Shaping a minibinder against a flowering-plant phosphatase

The target is a diphosphoinositol-polyphosphate diphosphatase from Mesangiospermae, possibly one domain of it: MVDYGVFRSGFPDSPNFPFLKTLGLRSIIYLCPEPYPEANMKFLNANGIRLFQFGIEGSKEPFVNIPEDLIRDALKLVLDARNRPLLIHCKRGKHRTGCLVGCLRKLQNWCLSTIFDEYLRYAADKARVADQRFMEQFDISSLKQLPSSFSYSNS

The starting design is a 67-residue minibinder: MLIPSIEFTDEPNVLRLHLFAAPAPGEDEAEARRALEALFERFRRRAEAAGLDVTRSEDDLRIARRQ

Here is the predicted structure of the unmutated complex.
């Protein structure tokens, strides 16, 4: 059975928690450096949802610096089926989230044009060339050596 | 793998679910479309079982709590 248990979003707020509960999330990958808000943490704790935080600073023009090692570490968690269903989110669900998803697609052997189409679908008029360059240059060789239990494919 | 995007709207009882359909390596467009259609149906069934209203526009679902 193909598992669709990965979601992406902007920052959920307390009115959104009833819907998030219906997803049966086991974990959240939070890509911001700020402490997770207390209301959100209480919701996670009440529902047995584990938080994995990878603090990536929000980037400003003209200098965008996305830590490749943090993205690689977050990908290891996404690849581990034991963490699913999972939600990936940052502030707006576009840039940092888009970079992580795009790098996942690269590991899944998507061609770059399709990776960029998905990124642009959600980033739209906020799209950044630096994010696309990051995804293009991201090295996946070490991640391909992970045990098959960490892979999404059924190979 | 489909990765649905959840858009939290200004109405706290309403959200939108967005899908992006693209062929995986070794998959054609018809296979990708079938996977997307299957996922929409699974979400519809699960949401309706949870008492939620689901409406669809192209590759988007609007999911709302019932009154």
């Amino acid at each position: 059975m193909v598992d669709y248990g990965v979601f992406r979003s902007g920052f959920p707020d307390s009115p959104n928690f009833p819907f998030l509960k219906t997803l049966g999330l086991r974990s959240i990958i939070y890509l911001c450096p700020e402490p997770y808000p207390e209301a959100n943490m209480k919701f996670l704790n009440a529902n047995g949802i584990r938080l994995f935080q990878f603090g990536i600073e929000g980037s400003k023009e003209p200098f965008v610096n996305i830590p490749e090692d943090l993205i690689r570490d977050a990908l290891k968690l996404v690849l581990d089926a034991r963490n699913r269903p999972l939600l990936i989110h940052c502030k707006r669900g576009k840039h940092r989230t888009g970079c992580l998803v795009g790098c996942l697609r690269k590991l899944q052997n998507w061609c770059l044009s399709t990776i960029f189409d998905e990124y642009l679908r959600y980033a739209a008029d906020k799209a950044r060339v630096a994010d696309q360059r990051f995804m293009e240059q991201f090295d996946i060789s070490s991640l391909k050596q992970l045990p098959s239990s960490f892979s999404y494919s059924n190979s | 793998m489909l990765i649905p995007s959840i858009e939290f709207t200004d109405e706290p009882n309403v959200l939108r679910l967005h899908l992006f359909a693209a062929p995986a390596p070794g998959e054609d467009e018809a296979e990708a479309r079938r996977a997307l259609e299957a996922l929409f149906e699974r979400f519809r069934r699960r949401a309706e079982a949870a008492g939620l209203d689901v409406t669809r526009s192209e590759d988007d679902l609007r999911i709302a709590r019932r009154q």

Binder Pro4 and Ile6 make backbone hydrogen bonds with Arg8 on a target strand. Nearby binder side chains meet target Val6, Phe7 and Phe19, while a binder loop reaches target Trp110, Glu118 and Arg121. Every structure and binding outcome here is a prediction, with no experimental measurement behind it.

Each round changes the parent, meaning the best design so far. Changes always name binder residues.

Round 1. Ile3Met + Phe20Tyr. Ile3 touches target Val6, Phe7, Arg8, Val101 and Arg105; Phe20 lies against target Trp110, Thr114, Asp117, Glu118 and Arg121. What is the predicted net effect on binding? Result: a net loss. Methionine loses Arg105, and tyrosine keeps only Glu118 and Arg121. Binder Leu19 and Asp60 also lose their polar links to target Arg121. Poorer fit at either position could be responsible.

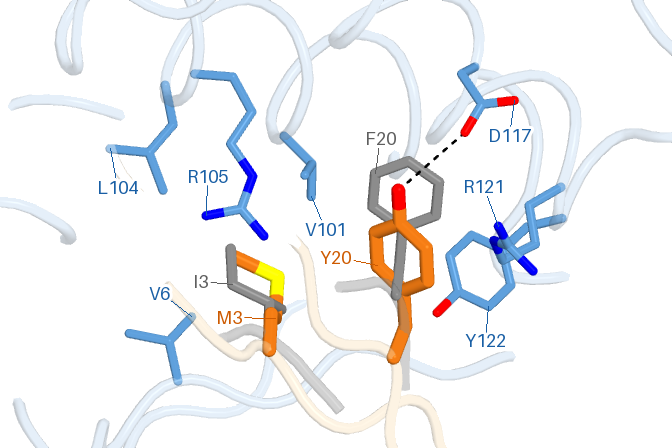
Ile3Met + Phe20Tyr near target Val6, Val101, Arg105 and Arg121, with old side chains gray, new ones orange and target residues blue. Here and below, any dashes link polar atoms that lie close in one sampled model; the text follows the consensus of the predictions, so the two can differ.

Round 2. Ala35Ser. This helix alanine has no lasting target contact. Is the change expected to enhance or reduce affinity? Result: neither is expected, so the parent stays. Serine also sits clear of the target, probably leaving its hydroxyl little to contribute.

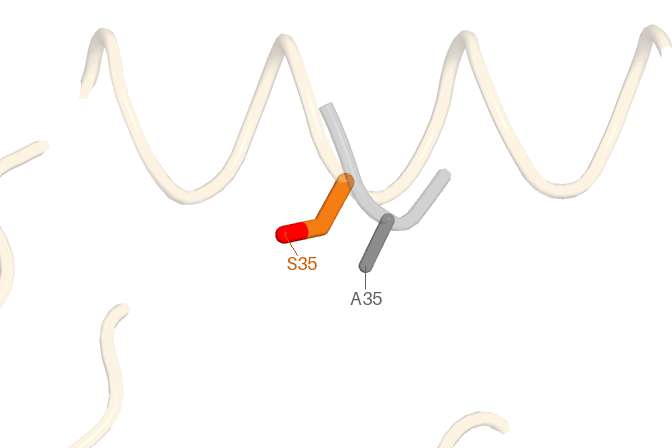
Ala35Ser, with no target residue close enough to show.

Round 3. Phe8Leu. Phe8, on the binder's first strand, covers target Ser9, Gly10, Phe11, Pro12 and Asn16. Would the variant be predicted to bind more weakly or more strongly? Result: more weakly, most likely. Leucine loses Ser9 but keeps the rest. A broad, flat ring may cover this surface better than a smaller, branched side chain.

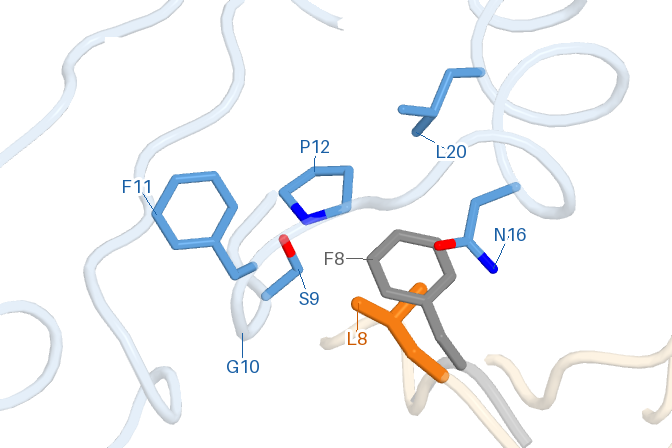
Phe8Leu beside target Ser9, Gly10, Phe11, Pro12 and Asn16.

Round 4. Ile6Val + Pro25Ala. Ile6 rests against target Phe7 and Phe19, and loop residue Pro25 meets target Asn109. Would you expect this pair to destabilise the complex? Result: yes, destabilisation is predicted. Valine keeps the backbone bond to target Arg8 but reaches neither ring, and alanine only grazes Asn109. Either shortening could cost useful packing.

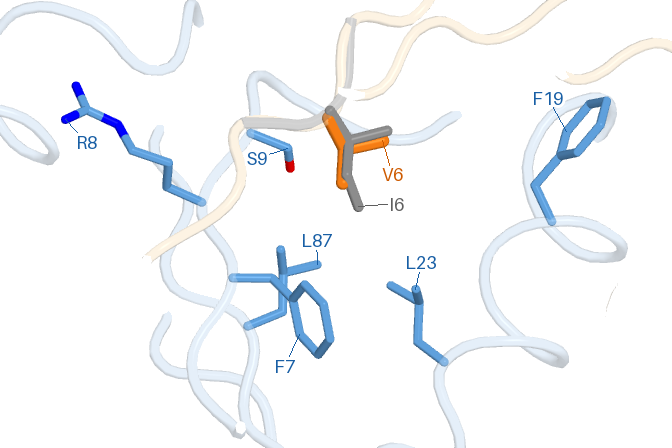
Ile6Val among target Phe7, Arg8, Phe19 and Leu23.

Round 5. Leu15Val. Leu15, on the second strand, touches target Phe19. What does the change do to the modelled strength of the complex? Result: it strengthens it, and this variant becomes the parent. Valine still touches Phe19, so the contacts do not explain the gain. Valine's general preference for strands may help.

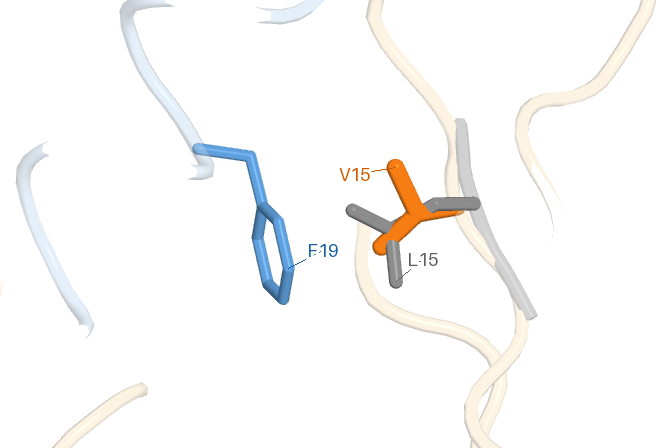
Leu15Val beside target Phe19.

Round 6. Ile3Trp + Ser5Thr. Ile3 sits between the target's Val6–Arg8 strand and its Val101 and Arg105; Ser5 touches target Arg8 and Tyr122. What net effect on binding is predicted? Result: a large loss. Tryptophan gains target Leu104 but leaves Phe7 and Arg8, and binder Met1 loses its contacts. Threonine adds a hydrogen bond to Tyr122. The bulky ring may displace the binder's N-terminus, though neither change is tested alone.

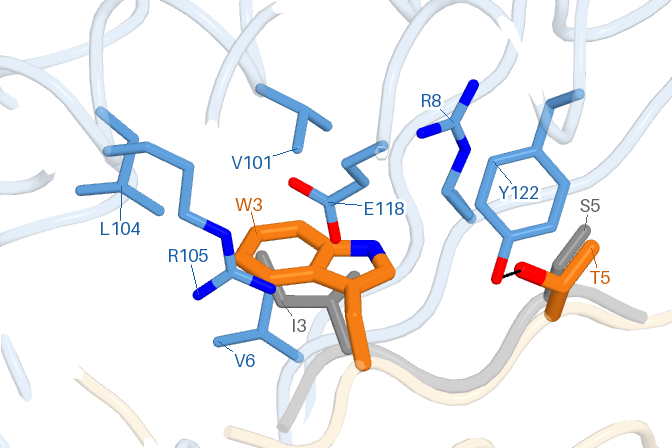
Ile3Trp + Ser5Thr near target Val6, Arg8, Leu104, Arg105 and Tyr122.

Round 7. Leu39Ile. In the parent, this helix leucine leans on target Tyr4. Should we expect higher or lower affinity? Result: lower affinity is expected. Isoleucine loses that contact, although binder Arg42 gains a salt bridge to target Asp3. Branching closer to the backbone may shorten its reach and suit the helix less well.

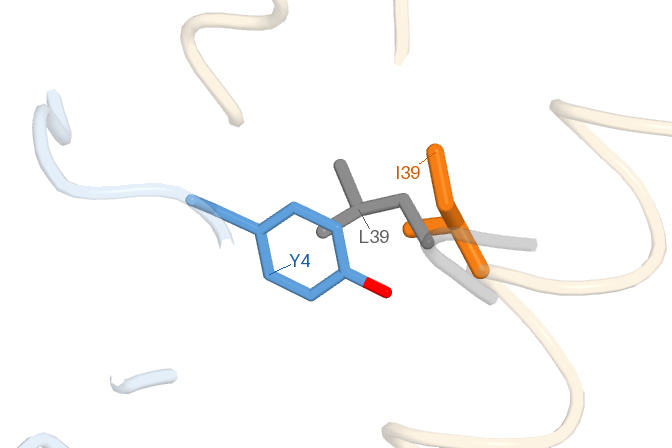
Leu39Ile near target Tyr4.

Round 8. Leu2Gln. This loop leucine only brushes target Val6 and Arg105. Would modelled binding be weaker or stronger? Result: probably about equal, and the parent stays. Glutamine brushes the same residues, suggesting too little burial here for polarity to matter.

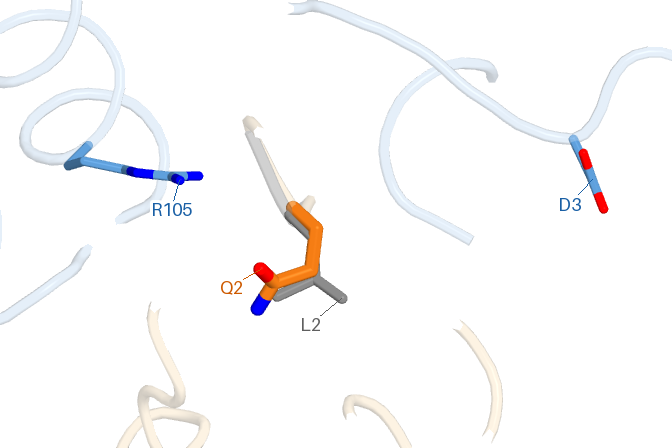
Leu2Gln near target Asp3 and Arg105.

Round 9. Ile6Ser. Ile6 contacts target Phe7 and Phe19 while its backbone pairs with target Arg8. Would you expect the change to destabilise the complex? Result: yes, severe destabilisation is predicted. The variant cannot be placed reliably, so its contacts are unknown. A small polar side chain probably leaves this hydrophobic patch unfilled.

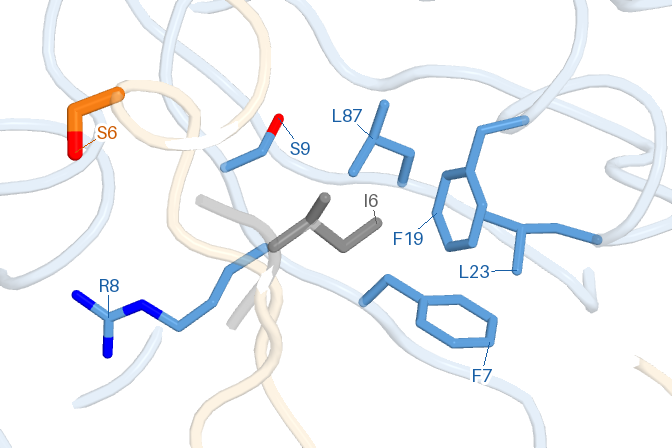
Ile6Ser laid onto the parent's pose, near target Phe7, Arg8 and Phe19.

Round 10. Met1Arg + Arg65Asp. Binder Met1 touches target Val6 and makes a backbone hydrogen bond to target Arg105; strand residue Arg65 rests on target Pro18. What happens to the complex's computed strength? Result: it weakens. The new arginine keeps the hydrogen bond but loses Val6, and aspartate scarcely reaches Pro18. Lost nonpolar contact at either end could explain this.

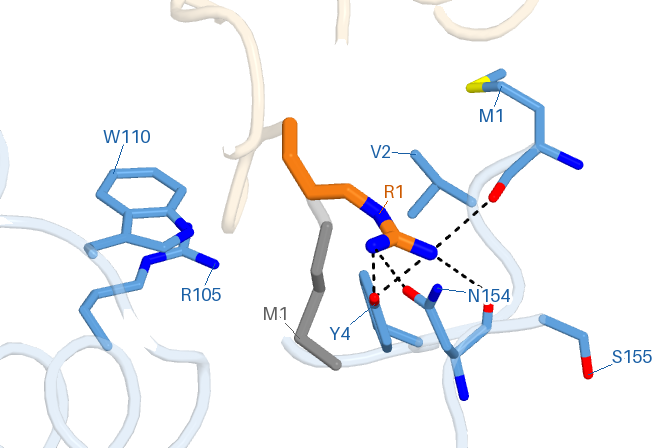
Met1Arg near target Tyr4, Arg105 and Trp110, with the old binder laid onto the new pose.

Round 11. Arg46Lys. This helix arginine hydrogen-bonds to target Tyr4. What is the predicted net effect on binding? Result: no net effect, so the parent stays. Lysine holds no regular target contact, while binder Phe20 picks up target Tyr122. The lost bond seems dispensable, or is offset.

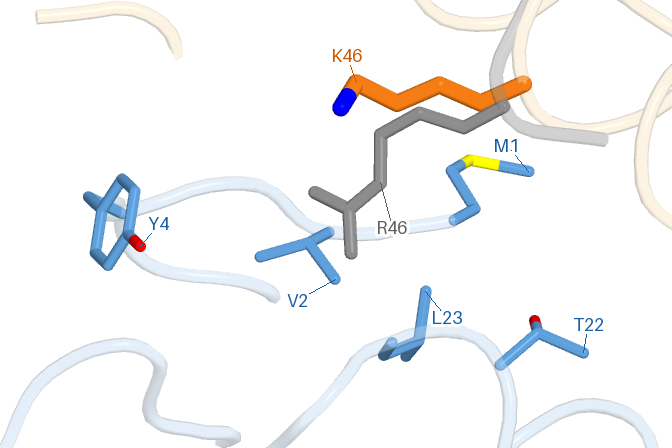
Arg46Lys near target Met1, Val2, Tyr4 and Thr22.

Round 12. Leu52Phe. Leu52, on the third strand, just grazes target Thr22. Is the change expected to enhance or reduce affinity? Result: it is expected to enhance it, and this variant becomes the parent. The ring spreads over target Pro18, Phe19 and Thr22, probably covering helix surface that leucine leaves open. Binder Ala50 also gains Thr22, and binder Phe20 gains packing and a backbone hydrogen bond with target Tyr122.

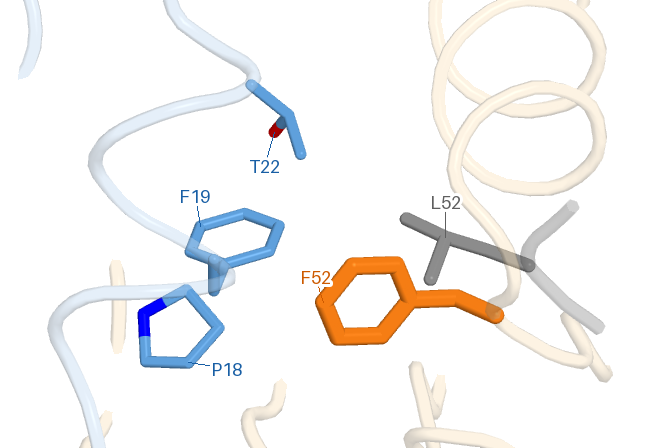
Leu52Phe beside target Pro18, Phe19 and Thr22.

Round 13. Ala35Ser, on the current parent. The alanine still has no persistent target contact. Would the variant be predicted to bind more weakly or more strongly? Result: probably neither, and the change is not kept. Serine again stays away from the interface.

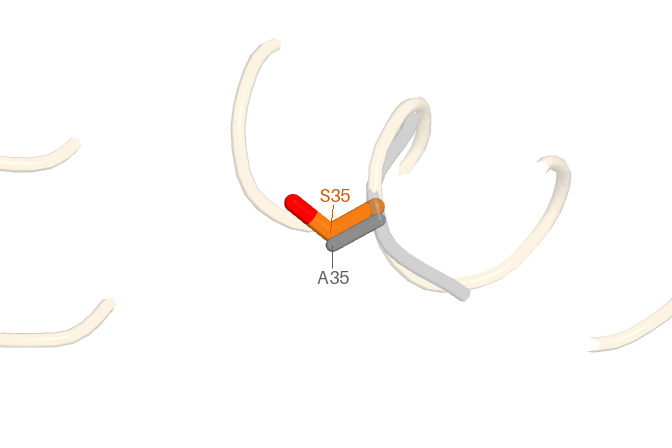
Ala35Ser, with no target residue within drawing range.

Round 14. Ile6Trp. Ile6 still lies against target Phe7 and Phe19. Would you expect this change to destabilise the complex? Result: yes, the modelled complex is less stable. Tryptophan keeps Phe7 and the backbone pairing but trades Phe19 for target Leu23. Binder His18 and Phe20 lose their backbone bonds to target Tyr122. Together with round 9, this suggests that the site needs a hydrophobic group of the right size and shape.

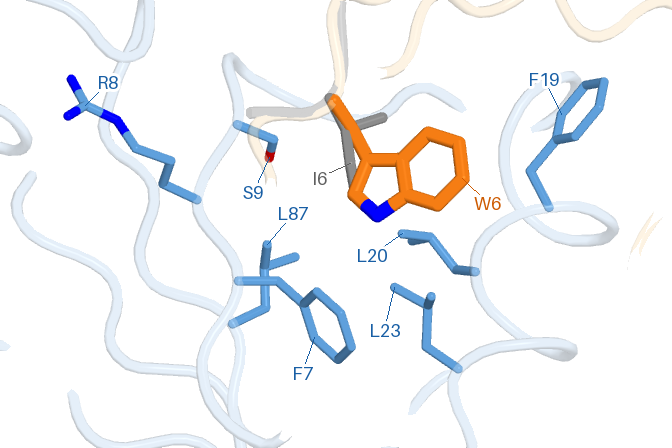
Ile6Trp among target Phe7, Phe19, Leu20, Leu23 and Leu87.

Round 15. Ile6Met + Phe20His. Ile6 meets target Phe7 and Phe19; Phe20 spans target Trp110, Thr114, Asp117, Glu118, Arg121 and Tyr122. What does the pair do to the complex's predicted strength? Result: it weakens it. Methionine adds target Ser9, Leu20, Leu23 and Leu87. Histidine keeps only Glu118 and Arg121, hydrogen-bonding to the latter. Histidine's reduced coverage or methionine's flexibility could outweigh the new contacts; this round cannot separate them.

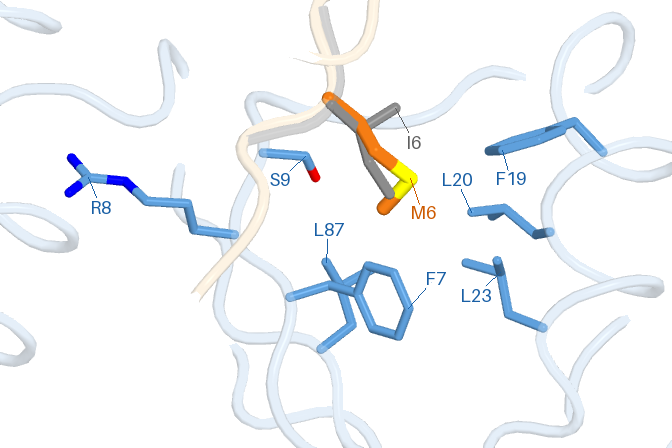
Ile6Met among target Phe7, Ser9, Phe19, Leu20, Leu23 and Leu87.

Round 16. Ala22Ile + Phe43Val. Loop residue Ala22 touches target Trp110, and helix residue Phe43 touches target Phe7 and Leu23. What net effect on binding is predicted? Result: a net gain, and this variant becomes the parent. Isoleucine reaches both Trp110 and target Glu118, while valine contacts target Phe19 instead of Phe7 and Leu23. Binder His18 and Leu19 lose backbone bonds to target Tyr122 and Arg121. Better nonpolar fit may compensate, but neither change can take the credit alone.

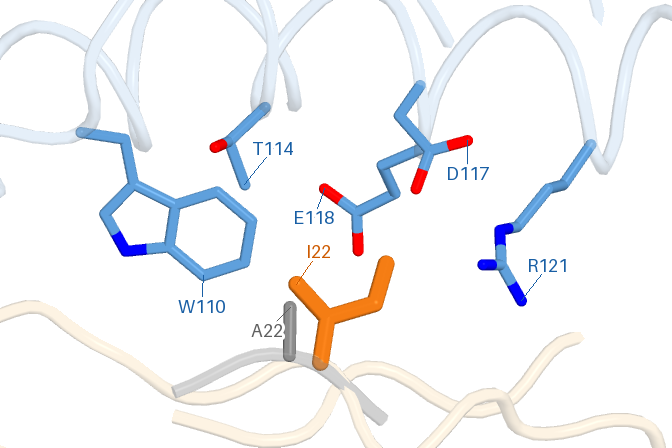
Ala22Ile near target Trp110, Thr114 and Glu118.

Round 17. Leu2Gln, on the current parent. Leu2 now brushes only target Val6. Is affinity expected to rise or fall? Result: neither is expected, and the parent stays. Glutamine makes the same glancing contact, again suggesting a tolerant position.

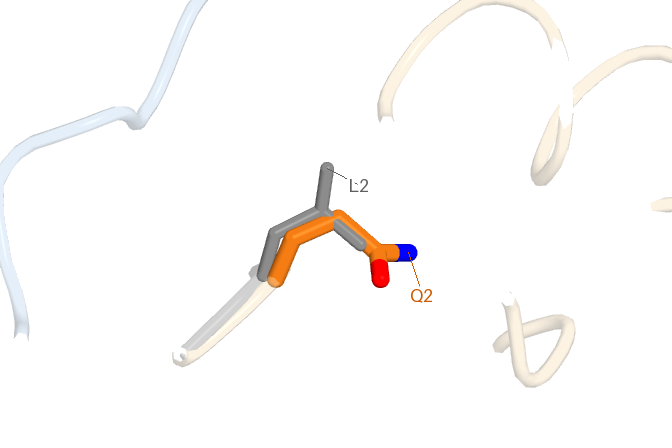
Leu2Gln, with no target residue near enough to draw.

The best design overall comes from round 16 and carries Leu15Val + Ala22Ile + Phe43Val + Leu52Phe. It is predicted to bind far better than the start, with a confidently modelled interface: MLIPSIEFTDEPNVVRLHLFAIPAPGEDEAEARRALEALFERVRRRAEAAGFDVTRSEDDLRIARRQ

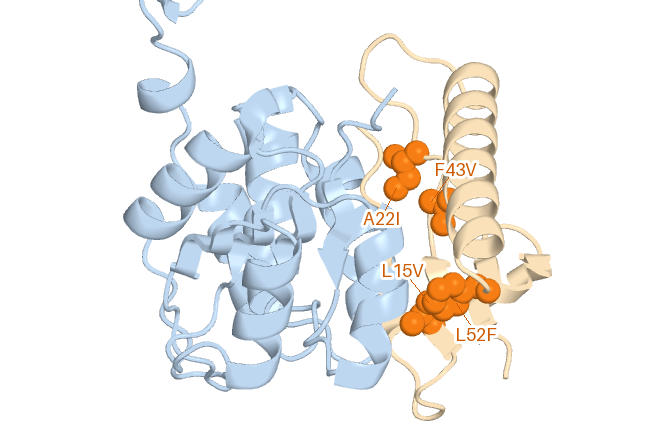
The final complex, with the target pale blue, the binder pale orange and side chains that differ from the start as orange spheres.

What does this target want? The predictions favor backbone pairing of binder Pro4 and Ile6 with target Arg8, surrounded by well-fitted nonpolar side chains. Target Phe19 is the hub, met by binder Ile6, Val15, Val43, Phe52 and Ile63. Single changes support isoleucine at binder position 6, phenylalanine at 8 and 52, valine at 15 and leucine at 39.

Paired changes give softer support for binder Met1 and Ile3 near target Val6, Phe20 against target Arg121 and Tyr122, and Ile22 at target Trp110 together with Val43. Binder positions 2, 35 and 46 tolerate the replacements tried.

The predictions argue against serine or tryptophan at position 6 and against shrinking the ring at 8. They also warn against trusting an added hydrogen bond or salt bridge when nonpolar contact is lost alongside it.